Changing a minibinder against an RlpA family lipoprotein

Target: MLSVVSCGSRNSSSNSSGYVITTVSYYANKFNGKKTASGETYKHSKMTGAHKSLSFGTRVEIVNVDNDKSVIIVVNDRGPLRSSREFDLSQGAFKKIADLNDGIVKIKYKILK

Starting binder: QMNLTPEEYMEEVQFDFYKMVLAFRSNLKKGKIEDAEEALEEMKEMMEEYKNNPEFMEHAKEALQ

Structure prediction before any mutation:
């Protein structure tokens, strides 16, 4: 009979959350033209990324925390190897939010519906 | 690393470290000392993770020969 009356936290902005902080990098040049795990052809120009477990076709908003630039990618590959790195982005997607010479950048991300 | 040959696997490992070096250099150039130090720490963590990975260790032994 006891309802779960969570103390209604006023600071839980239910609509502002959903972002997860992590890091991303990008594919090496030699992968251009190779097949991804989904069977698609990787191209630097496409806004795509690798993730360890998200369903292929999942749309993800990536925001660089240092400059607030953003890109939306579609997951079509598996990886990266490192447990601490959430995505590898296509070079084109990475270039929307950073310079390739930045190597690895901090981002926040949100899975889109 | 998905569906990589052993050679491609080791090249991905090398590229991963290369990108960490880029991050270190970029942060130093920008005066972001703490972020540059984090890049060094992550490279150390990366090496520990690979040293504990049997697939990596097997490929490293092959390269030694």
């Amino acid at each position: 009979m006891l309802s779960v009356v969570s103390c209604g936290s006023r600071n839980s902005s239910s609509n502002s959350s959903g972002y997860v902080i992590t890091t991303v990098s990008y594919y090496a040049n030699k992968f251009n033209g190779k097949k991804t795990a989904s069977g698609e052809t990787y191209k630097h120009s496409k806004m795509t990324g690798a993730h360890k477990s998200l369903s292929f076709g999942t749309r993800v908003e990536i925001v660089n925390v240092d400059n607030d630039k953003s890109v939306i990618i579609v997951v079509n590959d598996r990886g990266p190897l490192r447990s601490s790195r959430e995505f590898d982005l296509s070079q084109g997607a990475f270039k929307k939010i950073a310079d390739l010479n930045d190597g690895i950048v901090k981002i926040k991300y949100k899975i889109l519906k | 690393q998905m569906n990589l040959t052993p050679e491609e696997y080791m090249e991905e490992v090398q590229f991963d470290f290369y990108k960490m070096v880029l991050a270190f250099r970029s942060n130093l150039k920008k005066g972001k000392i703490e972020d540059a130090e984090e890049a060094l720490e992550e490279m150390k963590e990366m090496m520990e993770e690979y040293k504990n990975n049997p697939e990596f260790m097997e490929h490293a032994k092959e390269a030694l020969q």

The target is a septal ring lytic transglycosylase RlpA family lipoprotein from Epilithonimonas, possibly a single domain of it. The 65-residue binder meets it mainly through two helices. The first lies along target Ser25, Tyr26, Ala28 and Asn101 to Ile104, while the second offers acidic side chains to target Arg82, Arg85 and Lys106.

All structures and binding effects here come from computer prediction, and none from laboratory measurement. Each design is made from the current lead, initially the starting binder, and compared with it. Changed residues always belong to the binder, and their contact partners to the target.

1. Tyr9 rests against target Leu81, Asp35 pairs with Lys106 near the like-charged Asp66, and Glu45 grazes Arg82. How does Y9L/D35I/E45K affect binding strength? Predicted strength is essentially unaffected, so the lead stays. Leu9 leans on Arg82, Ile35 only brushes Asp66, and Lys45 has no lasting partner. At position 35, losing a repulsion may offset losing a salt bridge.

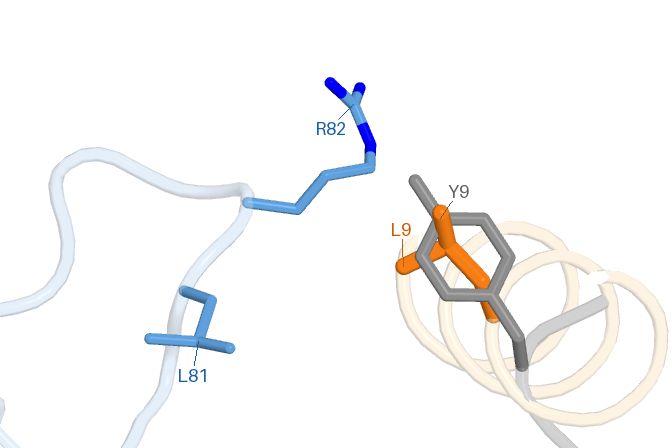
Y9L beside target Leu81 and Arg82, with the old side chain gray, the new one orange and target residues blue. Throughout, dashed lines are the polar contacts of just the one model drawn; only those that persist from model to model count as bonds in the text.

2. Phe15 lies against target Tyr26 and Ala28, and Leu22 against Asn101 and Gly103. What is F15K/L22F likely to do to binding? Likely diminish it, the prediction says, and both changes are dropped. No reliable placement emerges, so the new contacts are unknown. A charge replacing a nonpolar ring, or extra bulk at 22, could be responsible.

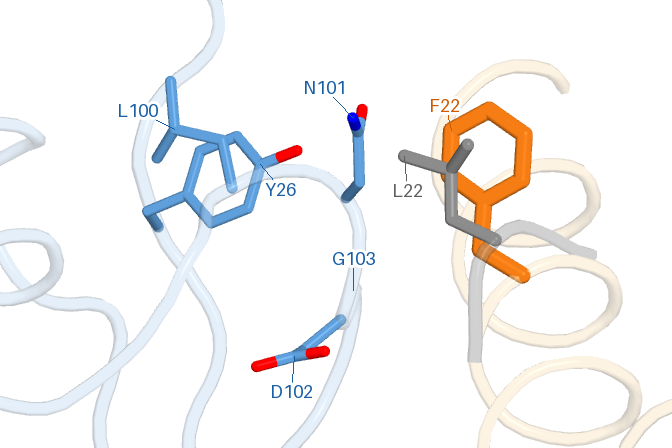
L22F with target Tyr26 and Leu100 to Gly103.

3. Gln1 has no regular partner, and Met46 sits against target Arg82. How would Q1S/M46L alter engagement with the target? Modelled engagement is about unchanged, and the lead stands. Ser1 stays free and Leu46 keeps the Arg82 contact, though binder Met20 leaves target Ile104. Either nonpolar side chain seems to suit the arginine's hydrocarbon stem.

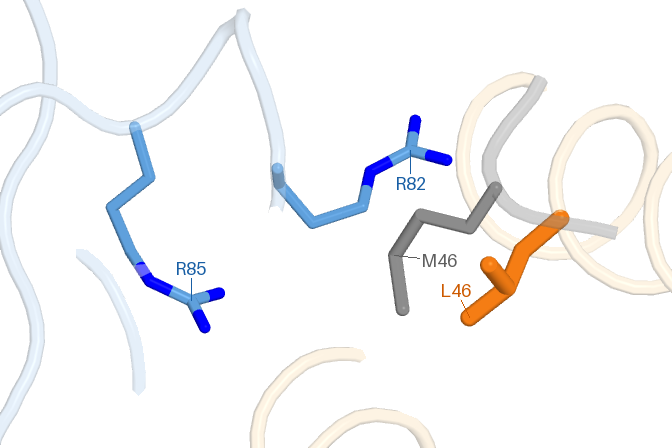
M46L near target Arg82 and Arg85.

4. Phe15 covers target Tyr26 and Ala28, Glu45 skims Arg82, and Glu49 forms a salt bridge with it. Does F15V/E45W/E49Y give a stronger binder, a weaker one or no change? No real change is predicted, and the lead is kept. Val15 and Tyr49 lose contact, Trp45 only grazes Arg82, and the binder repositions. Binder Lys32 settles against target Asp66, while binder Glu38 and Met46 lose their partners. The contacts do not explain why so much loss is tolerated.

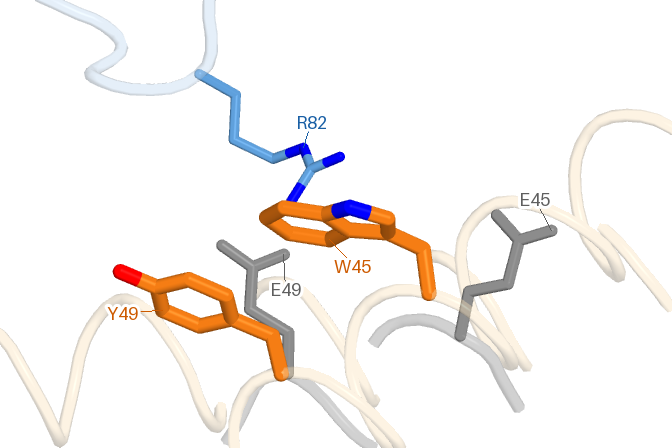
E49Y and E45W near target Arg82, with the old binder laid onto the new pose.

5. Gln1 is unengaged, and Glu45 is just within reach of target Arg82. For binding, is Q1N/E45K an upgrade or a downgrade? Neither; it is a predicted sideways move and is not kept. Asn1 brushes Tyr27 and Asp77 to Gly79, Lys45 is free, and binder Glu42 gains a hydrogen bond to target Ser84. Both changed positions appear peripheral.

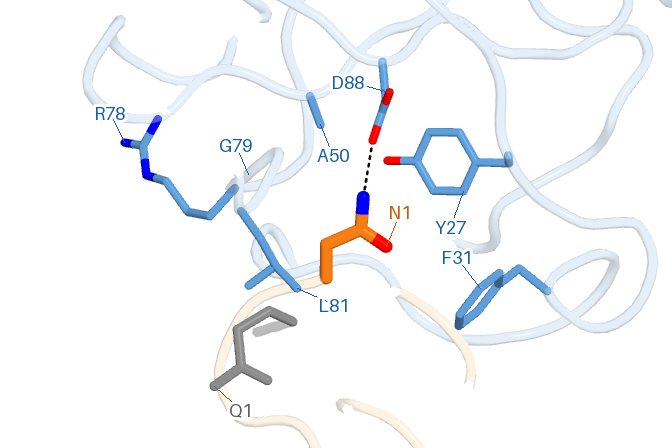
Q1N with target Tyr27, Arg78 and Gly79 among its neighbours.

6. Leu22 contacts target Asn101 and Gly103, and Ser26 hydrogen-bonds to Asp102. Could L22K/S26L give a tighter hold? No, the predicted hold is looser, so the lead remains. Lys22 hardly reaches Asn101, and Leu26 rests there without the hydrogen bond. The binder moves, gaining contacts with target Leu81 and Ser84, but its Lys19 leaves Gly103 and Ile104, and its Lys30 loses Asp102. Disturbing the fit around target residues 101 to 104 probably costs more than the gains repay.

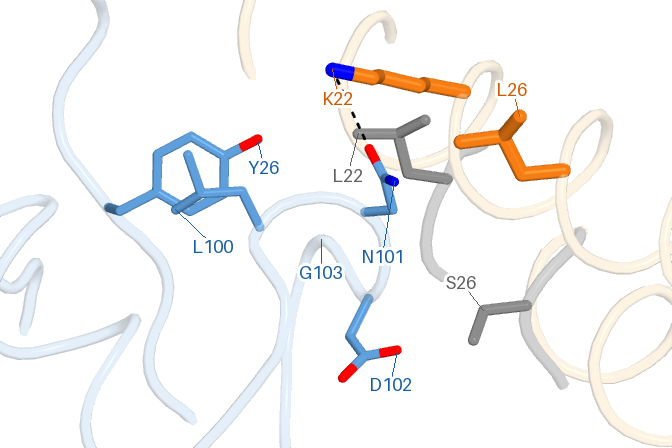
L22K and S26L facing target Asn101, Asp102 and Gly103.

7. Gln1 holds nothing consistently, and Tyr50 lightly touches target Leu81 and Arg82. What impact does Q1S/Y50F have on binding strength? Predicted strength increases, and this design becomes the current lead. Ser1 grazes Arg78, while Phe50 has no persistent partner. Binder Met20 gains target Arg82 and binder Glu42 bonds to Ser84, as Tyr9 eases off Leu81. Q1S brought no gain in design 3, so removing the tyrosine hydroxyl may help indirectly, though it is never tested alone.

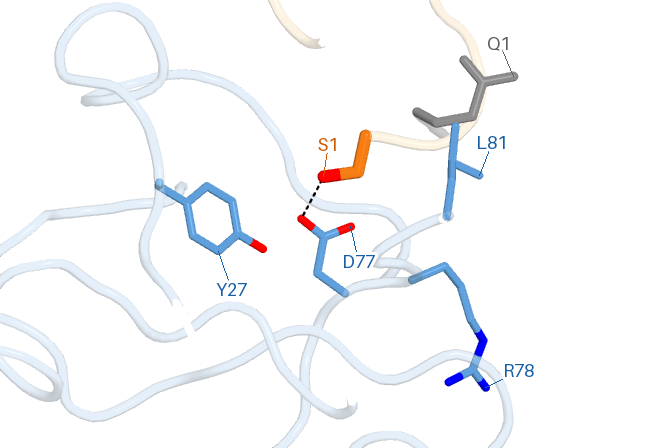
Q1S near target Tyr27, Asp77, Arg78 and Leu81.

8. Glu11 pairs with target Lys30, and Glu12 lies against Phe31. What is E11D/E12M likely to do to binding? Likely nothing, by the prediction, and the lead is retained. Asp11 preserves the salt bridge, Met12 turns to Leu81, and binder Met20 loses target Ile104. The shorter acid seems sufficient for a flexible lysine partner.

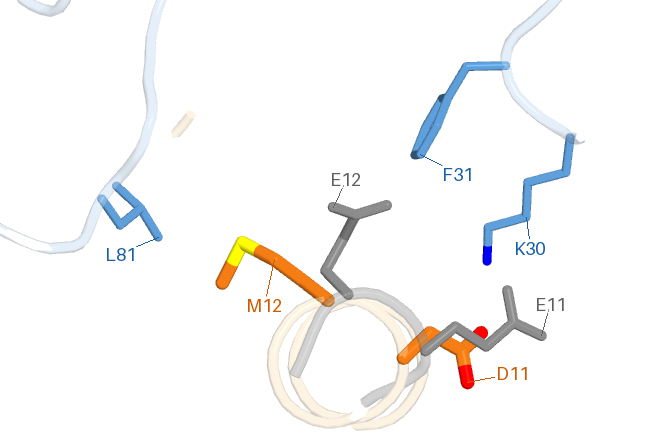
E12M and E11D with target Lys30, Phe31 and Leu81.

9. Ala23 sits against target Ile104, and Glu49 pairs with Arg82. How would A23V/E49D alter engagement? It greatly weakens predicted engagement and is discarded. Both new residues keep those partners, but the binder is displaced. Its Tyr9 regains target Leu81, Met20 leaves Arg82, and Lys19 loses both its packing and its backbone hydrogen bond with Tyr26. Valine's branching near the backbone, or aspartate's shorter reach, may pull the first helix out of place.

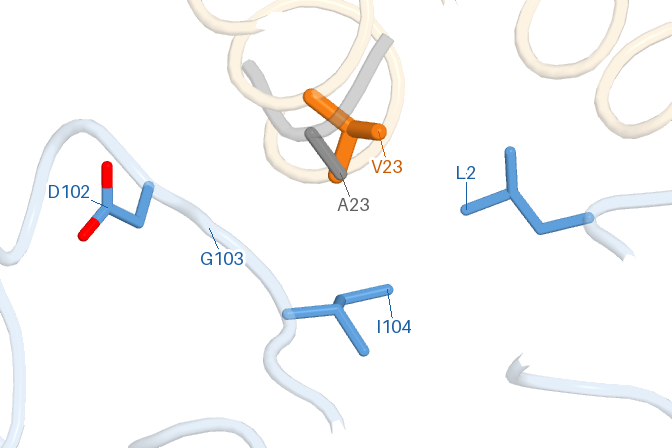
A23V beside target Asp102, Gly103 and Ile104.

10. Glu8 skims target Lys30, while Glu42 forms salt bridges with Arg82 and Arg85 and a hydrogen bond with Ser84. Is E8Q/E42F a stronger binder, a weaker one or no different? A weaker binder is predicted, and the lead holds. Gln8 is unengaged, and Phe42 merely brushes Arg82 and Ser84. A bulky ring may suit this polar patch poorly, although the charge lost at 8 could also matter.

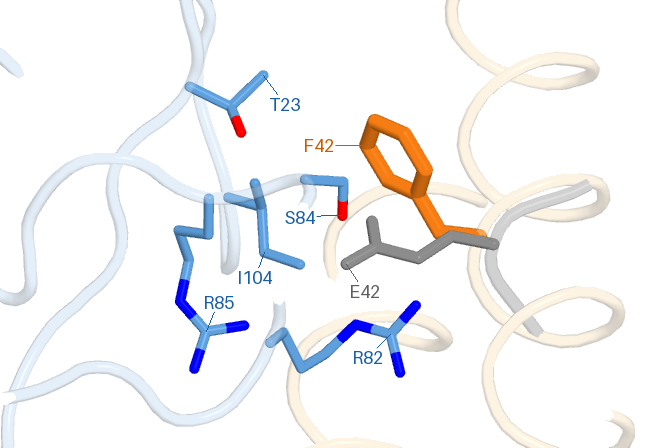
E42F near target Arg82, Ser84 and Arg85.

11. Tyr9 grazes target Leu81, and Glu42 engages Arg82, Ser84 and Arg85. Lys19 lies among Ser25, Tyr26, Gly103 and Ile104, close to the like-charged Arg85, and hydrogen-bonds to Ser25 and the Tyr26 backbone. Is Y9N/K19R/E42P an upgrade or a downgrade? A predicted upgrade, and it becomes the current lead. Arg19 gives up the Ser25 hydrogen bond, keeps the other contacts and adds a salt bridge to Asp88, plausibly through its longer reach. Asn9 and Pro42 have no regular partners, and binder Met20 leaves target Arg82. The Glu42 bridges thus seem dispensable here, but no single change can claim the gain.

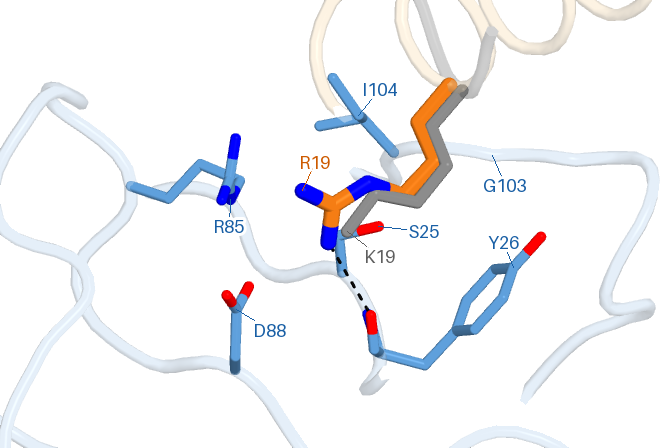
K19R among target Ser25, Tyr26, Arg85, Asp88, Gly103 and Ile104.

12. Neither Pro42 nor Asn53 keeps contact with the target. Could P42D/N53S tighten the hold? No, the modelled hold is looser, and the lead stays. Ser53 remains free, but Asp42 pairs with Arg10 as the binder shifts, bringing its Met20 to target Arg82 and its Glu49 to Val4. The new salt bridge may favor a poorer placement.

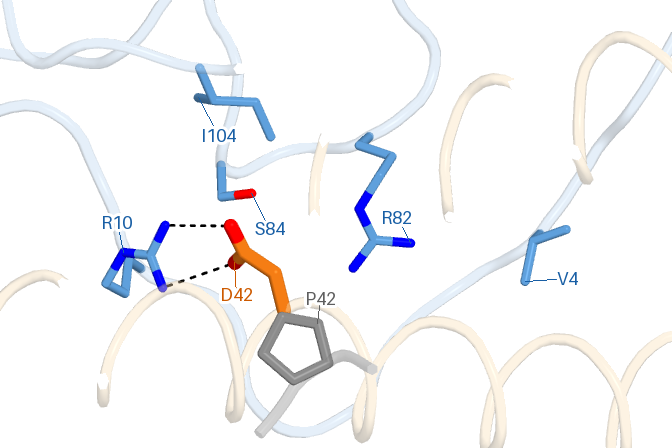
P42D with target Val4, Arg10, Arg82 and Ser84.

13. Asn9 and Glu41 are unengaged, while Arg19 lies against target Tyr26 and its neighbours and pairs with Asp88. How does N9Y/R19K/E41Q affect binding strength? Predicted strength decreases, so the changes are dropped. Lys19 recovers the Ser25 hydrogen bond but loses Asp88. Tyr9 and Gln41 find no partners, though binder Asp16 and Met46 pick up target Arg82. The lost bridge may contribute, but the other two changes cannot be excluded.

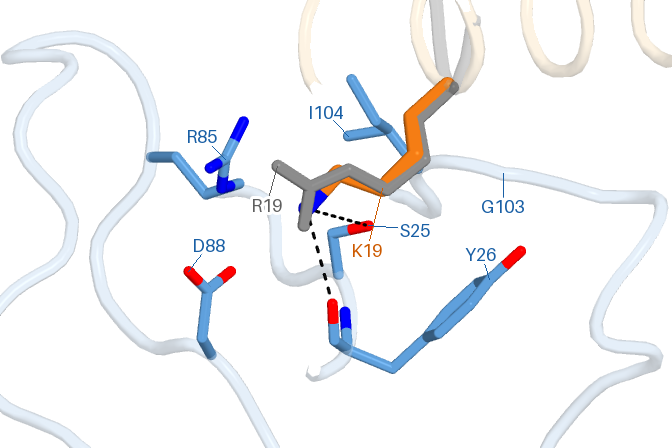
R19K with target Ser25, Tyr26, Arg85 and Asp88.

14. Glu11 pairs with target Lys30, Gln14 is free, and Arg19 reaches Asp88. What is E11D/Q14K/R19K likely to do to binding? Likely very little, the prediction indicates, and the lead continues. Asp11 keeps Lys30, Lys14 is unengaged, and Lys19 again trades Asp88 for the Ser25 hydrogen bond. The Asp88 bridge alone therefore seems unable to explain designs 11 and 13.

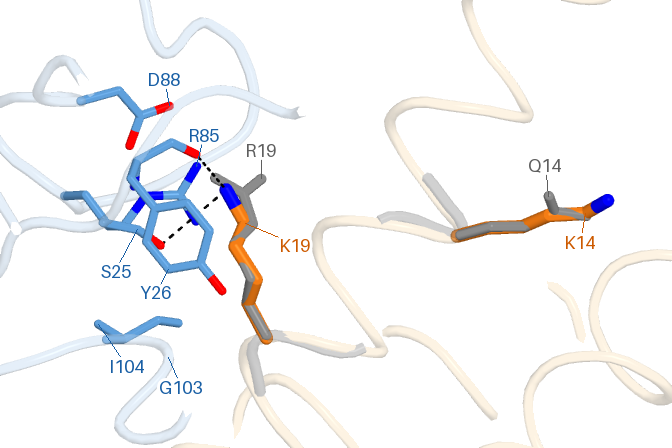
R19K and Q14K, with target Ser25, Tyr26 and Asp88 among the residues drawn.

15. Met2 brushes target Lys35, and Ala23 contacts Ile104. How would M2Q/A23W alter engagement? It leaves predicted engagement much as it was and is not adopted. Gln2 is free, while Trp23 keeps Ile104 and adds a backbone-to-backbone hydrogen bond with Asp102. Since tryptophan is accommodated, size alone at 23 is an unlikely explanation for design 9.

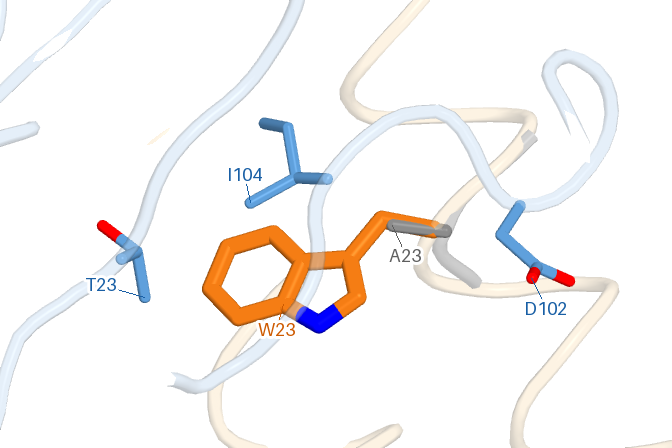
A23W near target Thr23, Asp102 and Ile104.

16. Leu22 rests against target Asn101 and Gly103, Glu34 has no partner, and Asp35 pairs with Lys106. Is L22F/E34K/D35P a stronger binder, a weaker one or no different? A far weaker binder is predicted, and it is set aside. Phe22 keeps only Gly103, and Lys34 and Pro35 are unengaged, although binder Asp16 and Met20 gain target Arg82. Design 1 tolerated losing the Asp35 bridge, so a poor fit at 22 or proline distorting the second helix is a more plausible cause.

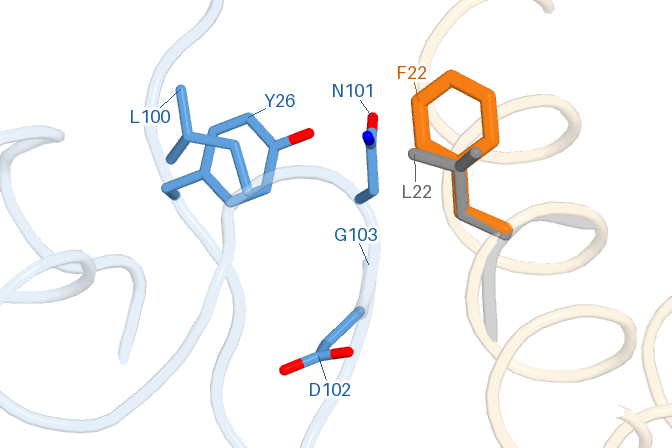
L22F against target Tyr26 and Leu100 to Gly103.

The best overall is design 11, carrying Q1S/Y9N/K19R/E42P/Y50F. Its predicted binding is far better than the starting binder's, and its interface is modelled with confidence.

Final binder: SMNLTPEENMEEVQFDFYRMVLAFRSNLKKGKIEDAEEALEPMKEMMEEFKNNPEFMEHAKEALQ

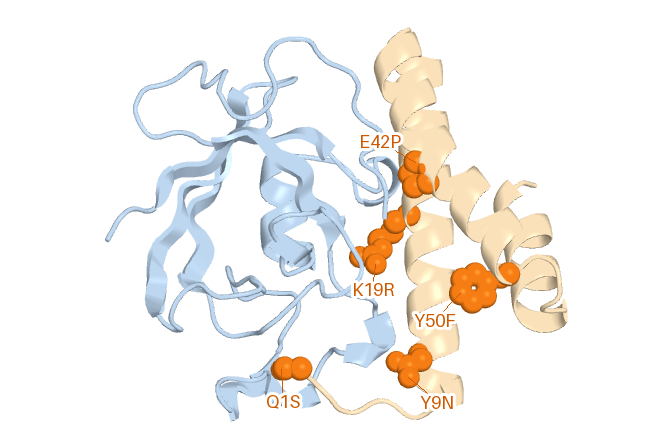
The final complex, with the target pale blue, the binder pale orange and side chains that differ from the start as orange spheres.

The predictions favor an interface carried by the binder's first helix. Position 19 wants a long, basic side chain, arginine or lysine, lying against target Tyr26 and bonding to its backbone; arginine also reaches Asp88. Leucine is favored at 22, against target Asn101 and Gly103, with binder Ser26 and Lys30 holding Asp102 nearby. Position 23 accepts alanine or tryptophan against target Ile104. Binder Phe15 covers target Tyr26 to Ala28, though one design tolerates valine there.

Around this centre, the best design matches charges: binder Glu11 and Glu12 meet target Lys30, Asp16 meets Arg85, Lys32 meets Asp66, Asp35 meets Lys106, and Glu49 meets Arg82. Several of these pairings appear expendable, and a new one need not help.

The predictions disfavor replacing Leu22, since every design that does so fares worse, and loosening the contacts of position 19 with target Tyr26 or Gly103 and Ile104. They also counsel against A23V/E49D, phenylalanine or aspartate at 42, and proline at 35, bearing in mind that each substitution is only ever seen alongside other changes.